# Reading an antibody interface with a BrnT family toxin

The target was a bacterial toxin of the BrnT family: MGLEKAFQCEITISLGVKEKLLKKHNIEVWEIEEAIYDDPYAFSIAHRDCYFIYGKAFSGRYLLILVRVLSPEETSKLGFKPGTNVIKIITARDMNKKQRKIYNKRRGIN

The starting binder was an antibody Fv: VH: QITLKESGPTLVKPTQTLTLTCTVSGFSLTSARVHWIRQPPGKALEWLGVISQDSHTRYNAAFMSRLTITKDNSKNQVVLTMNNMDPVDTATYYCARRVPPFKTPDYWGQGTLVTVSS VL: DIQMTQSPSSLSASVGDRVTITCKASQDINYFLAWYQQKPGKAPKLLIYDASTRFTGVPDRFSGSGYGTDFTFTISSLQPEDIATYFCQQYFDIQLTFGQGTKLEIK

Predicted structure:
């Protein structure tokens, strides 16, 4: 399954990853939700067995979010309805200067 | 079956605080956003605010100082509190859900008319 | 705020007519535009989302098109049960905004 439409997936994040993101990166789950679900210019790039999602929160914060698409077996084990597409948040961080340039260029400076 | 139902007072005096409850069924508030939207008589719908799955809130700047949205996931309830009501706040108030992967509300309550007058 | 300008404000047509309603956004909203039907005393019902995609159970006489700032909603053959107010809504940003609505009546 490809991840061309990340906003079509449900998100799962472990308690440990949630705590780590807040403590080490000052990133809250709702910022990740905004970047994935509310940024009309969000896009993803494949990286090994994962995907990097480039997205902006409403605050203007540029986020780079690493996700993995769960298998049907994994989604069932977590209690999701059959057929649900689920991405697991592995980590997230602020985009660096080059990553922000890539994001902005892909938007075309609207 | 997915339902949302708004409840609360239908008549409020100026300066009083309005409290409306949206009771939901057929989905979990941990998997959905809930919006509050109102429609003054004869006017366009106005977005008031939203509460996310993680209980984060966003408010319309025009109403932000007077609005609070809270929820209780176990009771399937989302609560709107709006302070210092004025006759111009007379409107039908709606709650509406938004579930991933969609970016727009799919199901709305039928609305409750709140009249603000002496 | 992204302002949505909807026209016409009211419309009278006969059964079987093609009905067209337009919505213009004050800025580029991509395809993040929905159309709703609302009958008096009833909840709004989602008809079209992402500018052109019909919501589940919506008859194929309802369609939408557009991208950017100019959007069109069409009923290909008006039916008696289509008497309602129709409005557009953008969801390009978190602050949702709405057209003022088009009241549709049957001649």
């Amino acid at each position: 399954m490809g991840l061309e439409k990340a906003f079509q997936c449900e998100i799962t994040i472990s308690l440990g990853v949630k705590e780590k993101l807040l403590k080490k990166h000052n990133i809250e789950v709702w910022e990740i939700e905004e970047a994935i679900y509310d940024d009309p210019y969000a896009f993803s790039i494949a990286h090994r067995d994962c995907y990097f999602i480039y997205g902006k929160a409403f605050s203007g914060r540029y986020l780079l979010i690493l996700v993995r698409v769960l298998s049907p077996e994994e989604t069932s084990k977590l209690g999701f309805k059959p057929g649900t597409n689920v991405i697991k948040i592995i980590t997230a961080r602020d985009m660096n200067k080059k990553q922000r340039k890539i994001y902005n260029k892909r938007r075309g400076i609207n | 079956q997915i339902t949302l139902k708004e409840s609360g007072p239908t008549l409020v005096k100026p300066t009083q605080t309005l409290t409306l409850t949206c009771t939901v069924s057929g989905f979990s508030l941990t998997s959905a956003r809930v919006h509050w939207i109102r429609q003054p008589p004869g006017k366009a719908l106005e977005w008031l605010g939203v509460i996310s799955q993680d209980s984060h809130t966003r408010y319309n700047a025009a109403f932000m100082s007077r609005l609070t949205i809270t929820k209780d996931n176990s009771k399937n309830q989302v609560v709107l509190t709006m302070n210092n009501m004025d006759p111009v706040d007379t409107a039908t108030y709606y709650c509406a859900r938004r579930v991933p992967p969609f970016k727009t509300p799919d199901y709305w309550g039928q609305g409750t008319l709140v009249t603000v007058s002496s | 705020d992204i302002q949505m300008t909807q026209s016409p404000s009211s419309l009278s047509a006969s059964v079987g007519d093609r009905v067209t309603i337009t919505c213009k956004a004050s800025q580029d909203i991509n395809y993040f535009l929905a159309w709703y039907q609302q009958k008096p005393g009833k909840a709004p019902k989602l008809l079209i989302y992402d500018a052109s995609t019909r919501f589940t159970g919506v008859p194929d006489r309802f369609s939408g098109s557009g991208y950017g700032t100019d959007f069109t909603f069409t009923i290909s053959s008006l039916q008696p049960e289509d008497i309602a107010t129709y409005f557009c809504q953008q969801y390009f940003d978190i602050q949702l905004t709405f057209g003022q609505g088009t009241k549709l009546e049957i001649k």

Heavy- and light-chain residues carry the prefixes H: and L:, and target residues have none. Numbering is sequential along each chain and follows no antibody scheme. Nothing was measured at the bench, so every structure and every effect on binding is a prediction.

The site centered on a helix bearing W30, E33, E34, Y37 and D38, with F7, Q8 and the loop residues P40, Y41 and F58 nearby. In the starting model, H:R33 and H:R98 formed salt bridges with D38, and H:R58 paired with E34. H:H56 lay against W30, while CDR-H3 set H:P100 on Y37, H:P101 on Q8 and H:K103 on F7. From the light chain, L:F32 met P40, L:F92 covered P40 and Y41, and L:I94 rested on F58.

Each mutant was made from the best design so far, the current lead, and compared with it.

## 1. H:D54S

The change H:D54S, in CDR-H2, was computed to be favorable. The aspartate had only grazed K18, V29 and E33, whereas serine hydrogen-bonded to E33 through both backbone and side chain. A carboxylate is a poor neighbor for glutamate, so replacing it with a small hydroxyl donor probably turned a repulsion into an attraction. This mutant became the current lead.

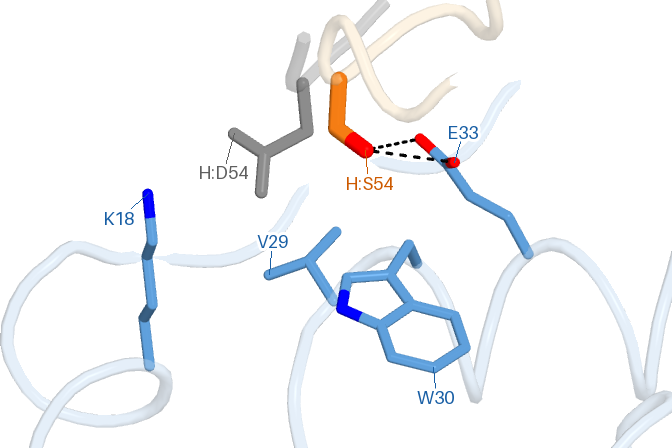
H:D54S, with the old side chain in gray, the new one in orange and target residues K18, V29, W30 and E33 in blue. In every panel, a dashed line is a polar contact in that particular model; the discussion ignores those that don't recur across predictions.

## 2. H:H56Y

H:H56Y, further along CDR-H2, was computed to be strongly unfavorable. Histidine had packed against W30, but the tyrosine mutant could not be placed reliably on the target, leaving its contacts unknown. The longer phenol may not fit where the compact imidazole met the indole. The lead kept its histidine.

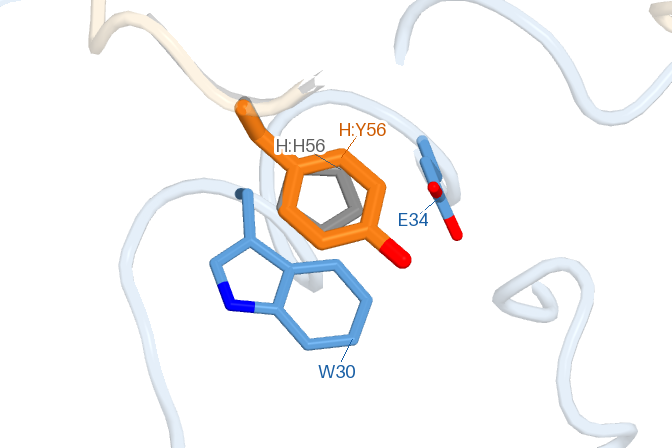
H:H56Y laid onto the earlier design's pose, beside W30 and E34.

## 3. L:Y31E

In CDR-L1, L:Y31E was computed to be highly favorable. Neither tyrosine nor glutamate held a steady contact with the target. Elsewhere, the packing of H:K103 on F7, also seen in the starting model, was regained. An indirect effect on loop position or charge balance is possible, but the contacts do not explain so large a gain. The change was carried forward alongside H:D54S.

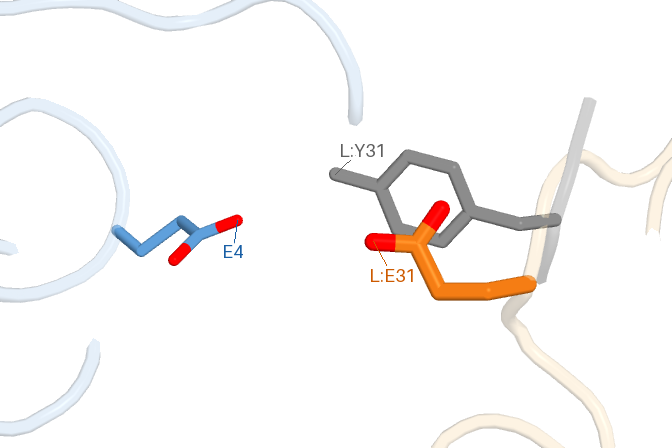
L:Y31E, shown with target residue E4.

## 4. H:K103V

The CDR-H3 change H:K103V came out as strongly unfavorable in the computation and was dropped. Lysine had lain against F7, while valine merely brushed Y37. Packing was also lost between H:S54 and V29, H:P100 and C9, and L:F92 and P40. Lysine's methylenes can cover an aromatic ring, and a short, branched valine probably lacked the reach, letting the wider interface shift.

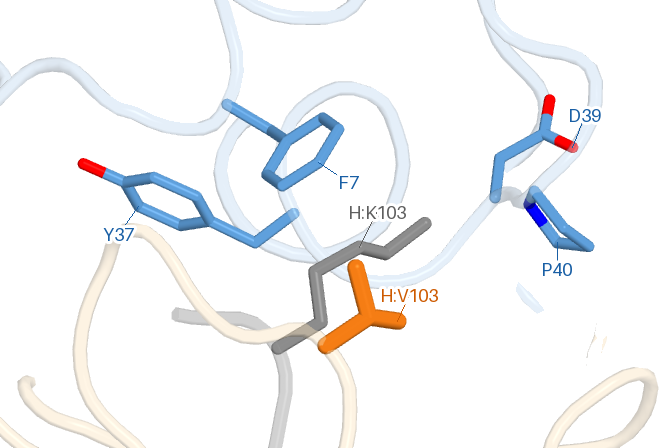
H:K103V among F7, Y37, D39 and P40.

## 5. H:H56Y

H:H56Y was tried again, now with L:Y31E present, and was once more computed to be very unfavorable. A model with histidine resting on W30 gave way to one with no dependable binding geometry. The light-chain change evidently did not make tyrosine acceptable here, and the current lead stood.

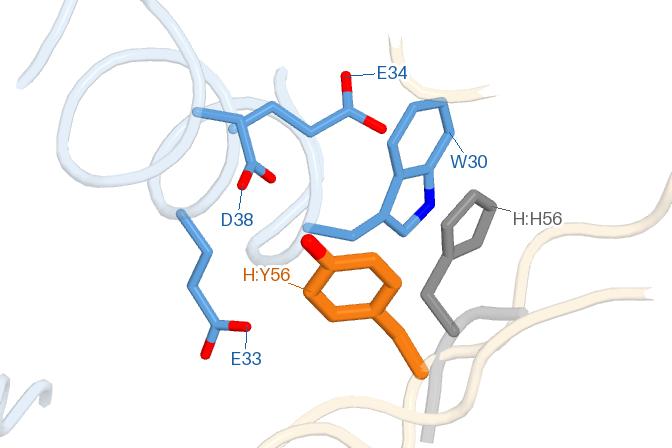
H:H56Y with W30, E33, E34 and D38.

## 6. H:P101D

For H:P101D, in CDR-H3, the computed effect was sharply unfavorable. Proline had packed against Q8, but aspartate made only glancing contact with F7 and Q8. The change removed a nonpolar ring that also restrains the backbone, and it added a charge with no evident partner. Either could have contributed, and proline was retained.

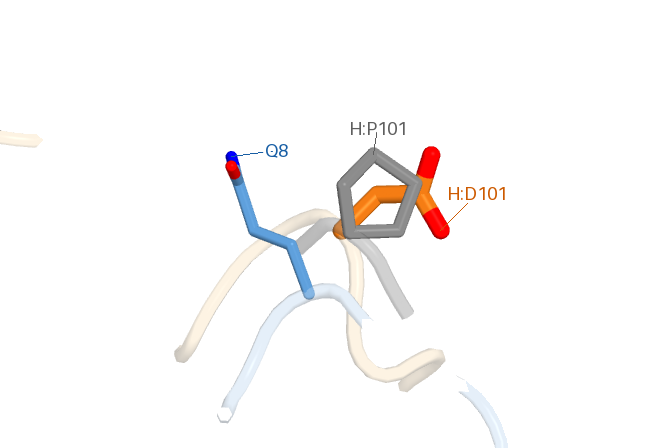
H:P101D next to Q8.

## 7. H:S54Y

H:S54Y was computed to be unfavorable by a wide margin. In the current lead, serine nestled against V29 as well as hydrogen-bonding to E33, whereas the mutant yielded no trustworthy complex. Tyrosine also has a hydroxyl, but it sits at the far end of a bulky ring that probably could not be accommodated so close to the helix. Serine stayed.

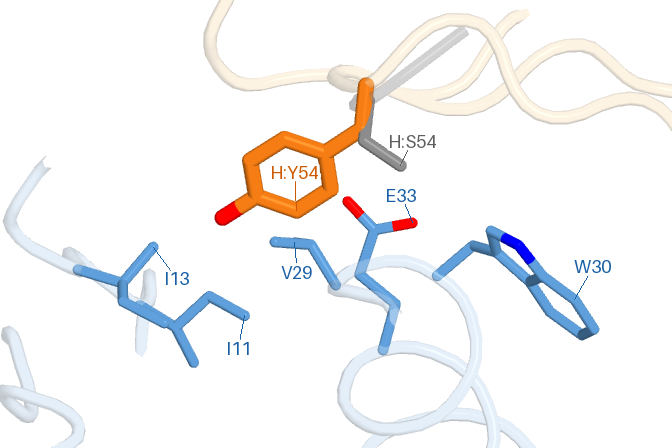
H:S54Y superimposed on the earlier design's pose, with I11, I13, V29, W30 and E33.

## 8. H:P100M

Back in CDR-H3, H:P100M was computed to be strongly unfavorable and was not kept. Proline had fitted against Q8, C9, E10 and Y37, while methionine packed on F7, Q8 and Y37. H:S31 picked up contact with E10, but H:S54 lost its packing on V29 and H:K103 its packing on F7. The flexible side chain seems to have rearranged a well-fitted loop, and its new contacts apparently did not repay those lost.

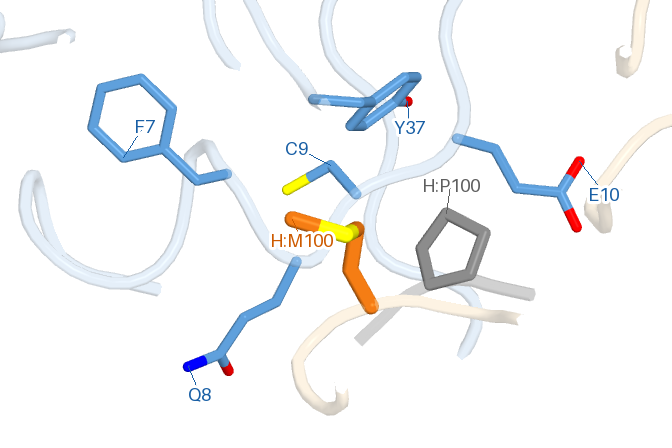
H:P100M with F7, Q8, C9, E10 and Y37.

## 9. H:R33L

A heavily unfavorable effect was computed for H:R33L, in CDR-H1. Arginine had formed a salt bridge with D38, and with leucine the binder's position on the target became uncertain. Leucine offers a carboxylate neither charge nor side-chain hydrogen bonds, which suggests that the bridge was an anchor. The arginine remained.

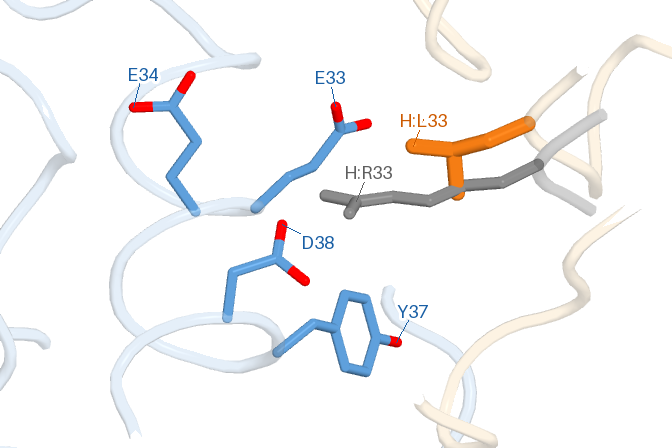
H:R33L with E33, E34, Y37 and D38.

## 10. H:S52R

H:S52R, in CDR-H2, was computed to be very unfavorable and was set aside. Serine had hydrogen-bonded to E33, but no convincing arrangement emerged for the arginine mutant. A positive charge might seem ideal beside an acidic helix, yet there was probably too little room for so long a side chain.

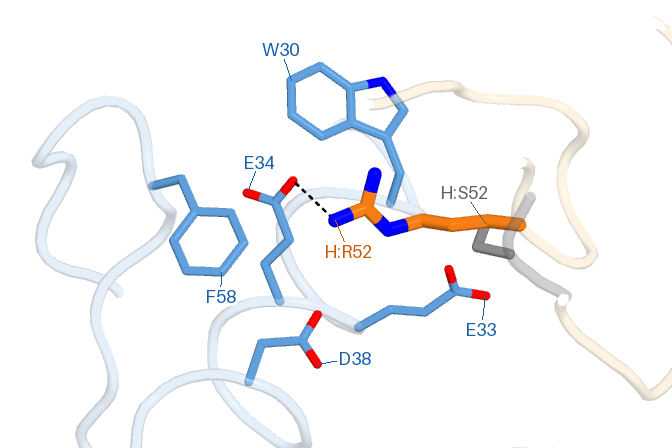
H:S52R with W30, E33, E34, D38 and F58.

## 11. H:P105F

Near the end of CDR-H3, H:P105F was computed to be strongly unfavorable. This proline had no persistent target contact, and the mutant could not be positioned with confidence, so direct contacts offer no explanation. Proline may have helped shape the loop that presents H:R98, H:P100 and H:K103. The current lead was unchanged.

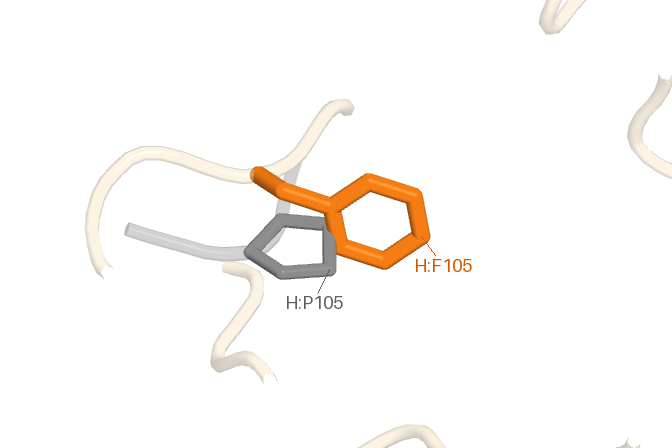
H:P105F, with no target residue close enough to be drawn.

## 12. H:S52Y

The computed effect of H:S52Y was highly unfavorable, and serine was kept. Tyrosine packed against E33 and E34 and hydrogen-bonded to D38, but it gave up serine's hydrogen bond to E33. Together with the arginine mutant, this suggests that the position suits a small donor aimed at E33, even when a larger residue can find other partners.

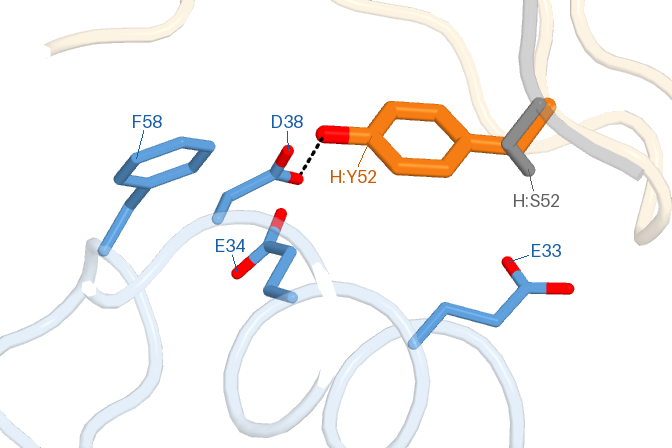
H:S52Y with E33, E34, D38 and F58.

## 13. H:S54D

H:S54D restored the starting residue and was computed to be strongly unfavorable. Serine had engaged V29 and E33, whereas aspartate in this background left the complex poorly defined. The direction agreed with the first mutant, as expected if a carboxylate is unwelcome beside E33. The reversion was discarded.

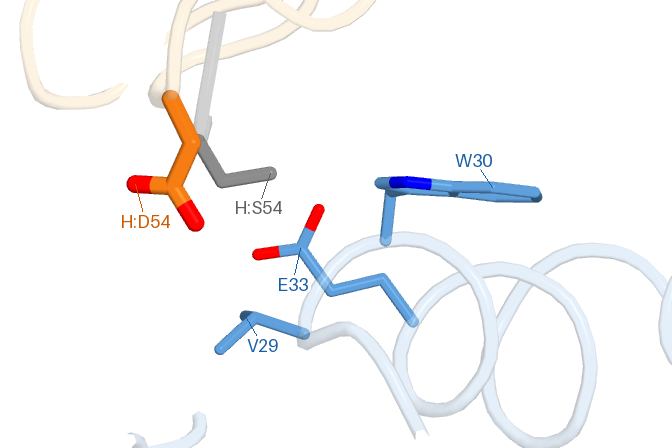
H:S54D beside V29, W30 and E33.

## 14. L:D93N

In CDR-L3, L:D93N was computed to be favorable. Neither side chain touched the target consistently, although the flanking L:F92 and L:I94 belonged to the interface. Removing a negative charge from a binder facing an acidic site may have helped, but the contacts do not establish a cause. This mutant became the current lead.

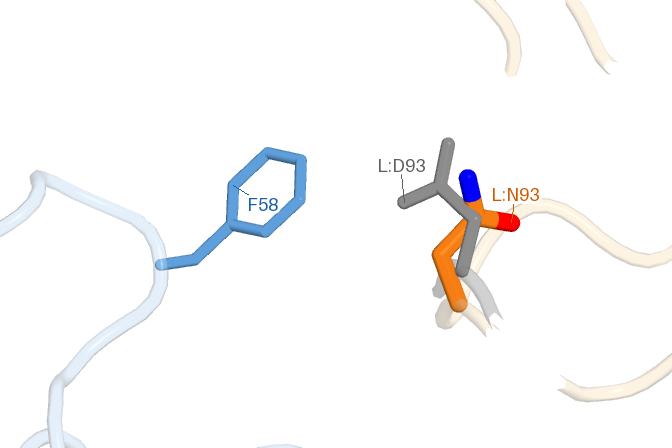
L:D93N, shown with F58.

## 15. H:S54N

H:S54N was computed to be very unfavorable and was not carried forward. Serine had packed on V29 and hydrogen-bonded to E33, while the asparagine mutant had no reliable placement. Asparagine is neutral and can donate hydrogen bonds, so charge alone cannot explain this position. The preference for serine over aspartate, asparagine and tyrosine points to small size and exact hydroxyl placement.

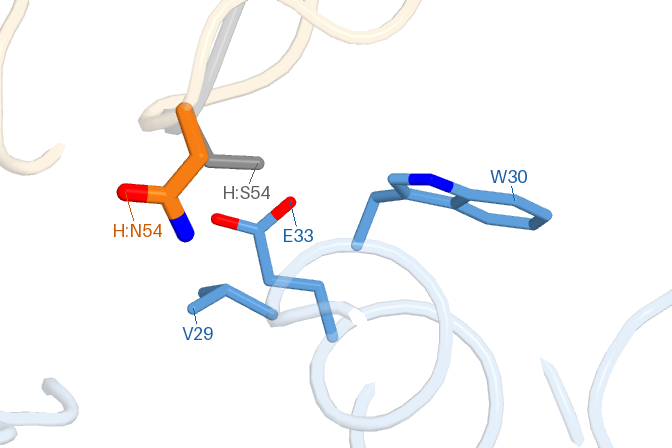
H:S54N overlaid on the earlier design's pose, with V29, W30 and E33.

## The final design

The best design combined H:D54S, L:Y31E and L:D93N, and its predicted binding was far more favorable than that of the start.

Its sequence was: VH: QITLKESGPTLVKPTQTLTLTCTVSGFSLTSARVHWIRQPPGKALEWLGVISQSSHTRYNAAFMSRLTITKDNSKNQVVLTMNNMDPVDTATYYCARRVPPFKTPDYWGQGTLVTVSS VL: DIQMTQSPSSLSASVGDRVTITCKASQDINEFLAWYQQKPGKAPKLLIYDASTRFTGVPDRFSGSGYGTDFTFTISSLQPEDIATYFCQQYFNIQLTFGQGTKLEIK

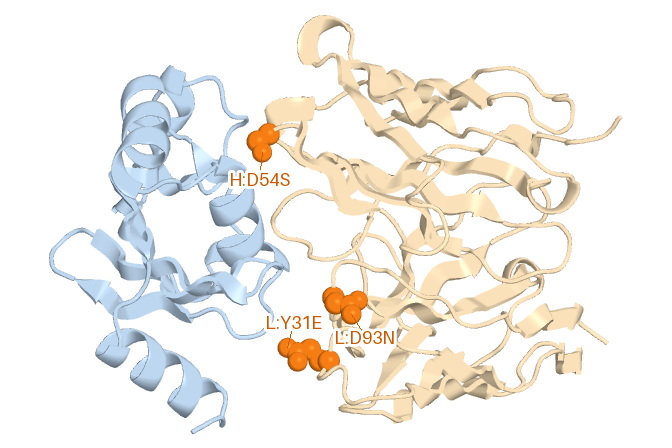
The whole final complex, with the target in pale blue, the binder in pale orange and the side chains changed by H:D54S, L:Y31E and L:D93N as orange spheres.

## What this target wants from a binder

The predictions favored arginines and small hydroxyl donors along the acidic helix. In the confidently modelled final interface, H:R33 and H:R98 paired with D38, H:R58 paired with E34, and H:S52 and H:S54 hydrogen-bonded to E33.

Around that polar core, they favored a compact H:H56 on W30, rigid H:P100 and H:P101 around Q8, a long H:K103 reaching F7 and the backbone of Y37, and H:P105 further along the loop. L:F32, L:F92 and L:I94 supplied hydrophobic cover for P40, Y41 and F58, although these positions, like H:R58 and H:R98, were never varied. L:E31 and L:N93 were preferred without steady target contact, so positions bordering the interface also deserve attention.

The predictions argued against bulky residues in place of H:S52, larger or acidic ones in place of H:S54, and tyrosine in place of H:H56. They also disfavored swapping H:R33 or H:K103 for a shorter hydrophobic residue, and replacing the CDR-H3 prolines.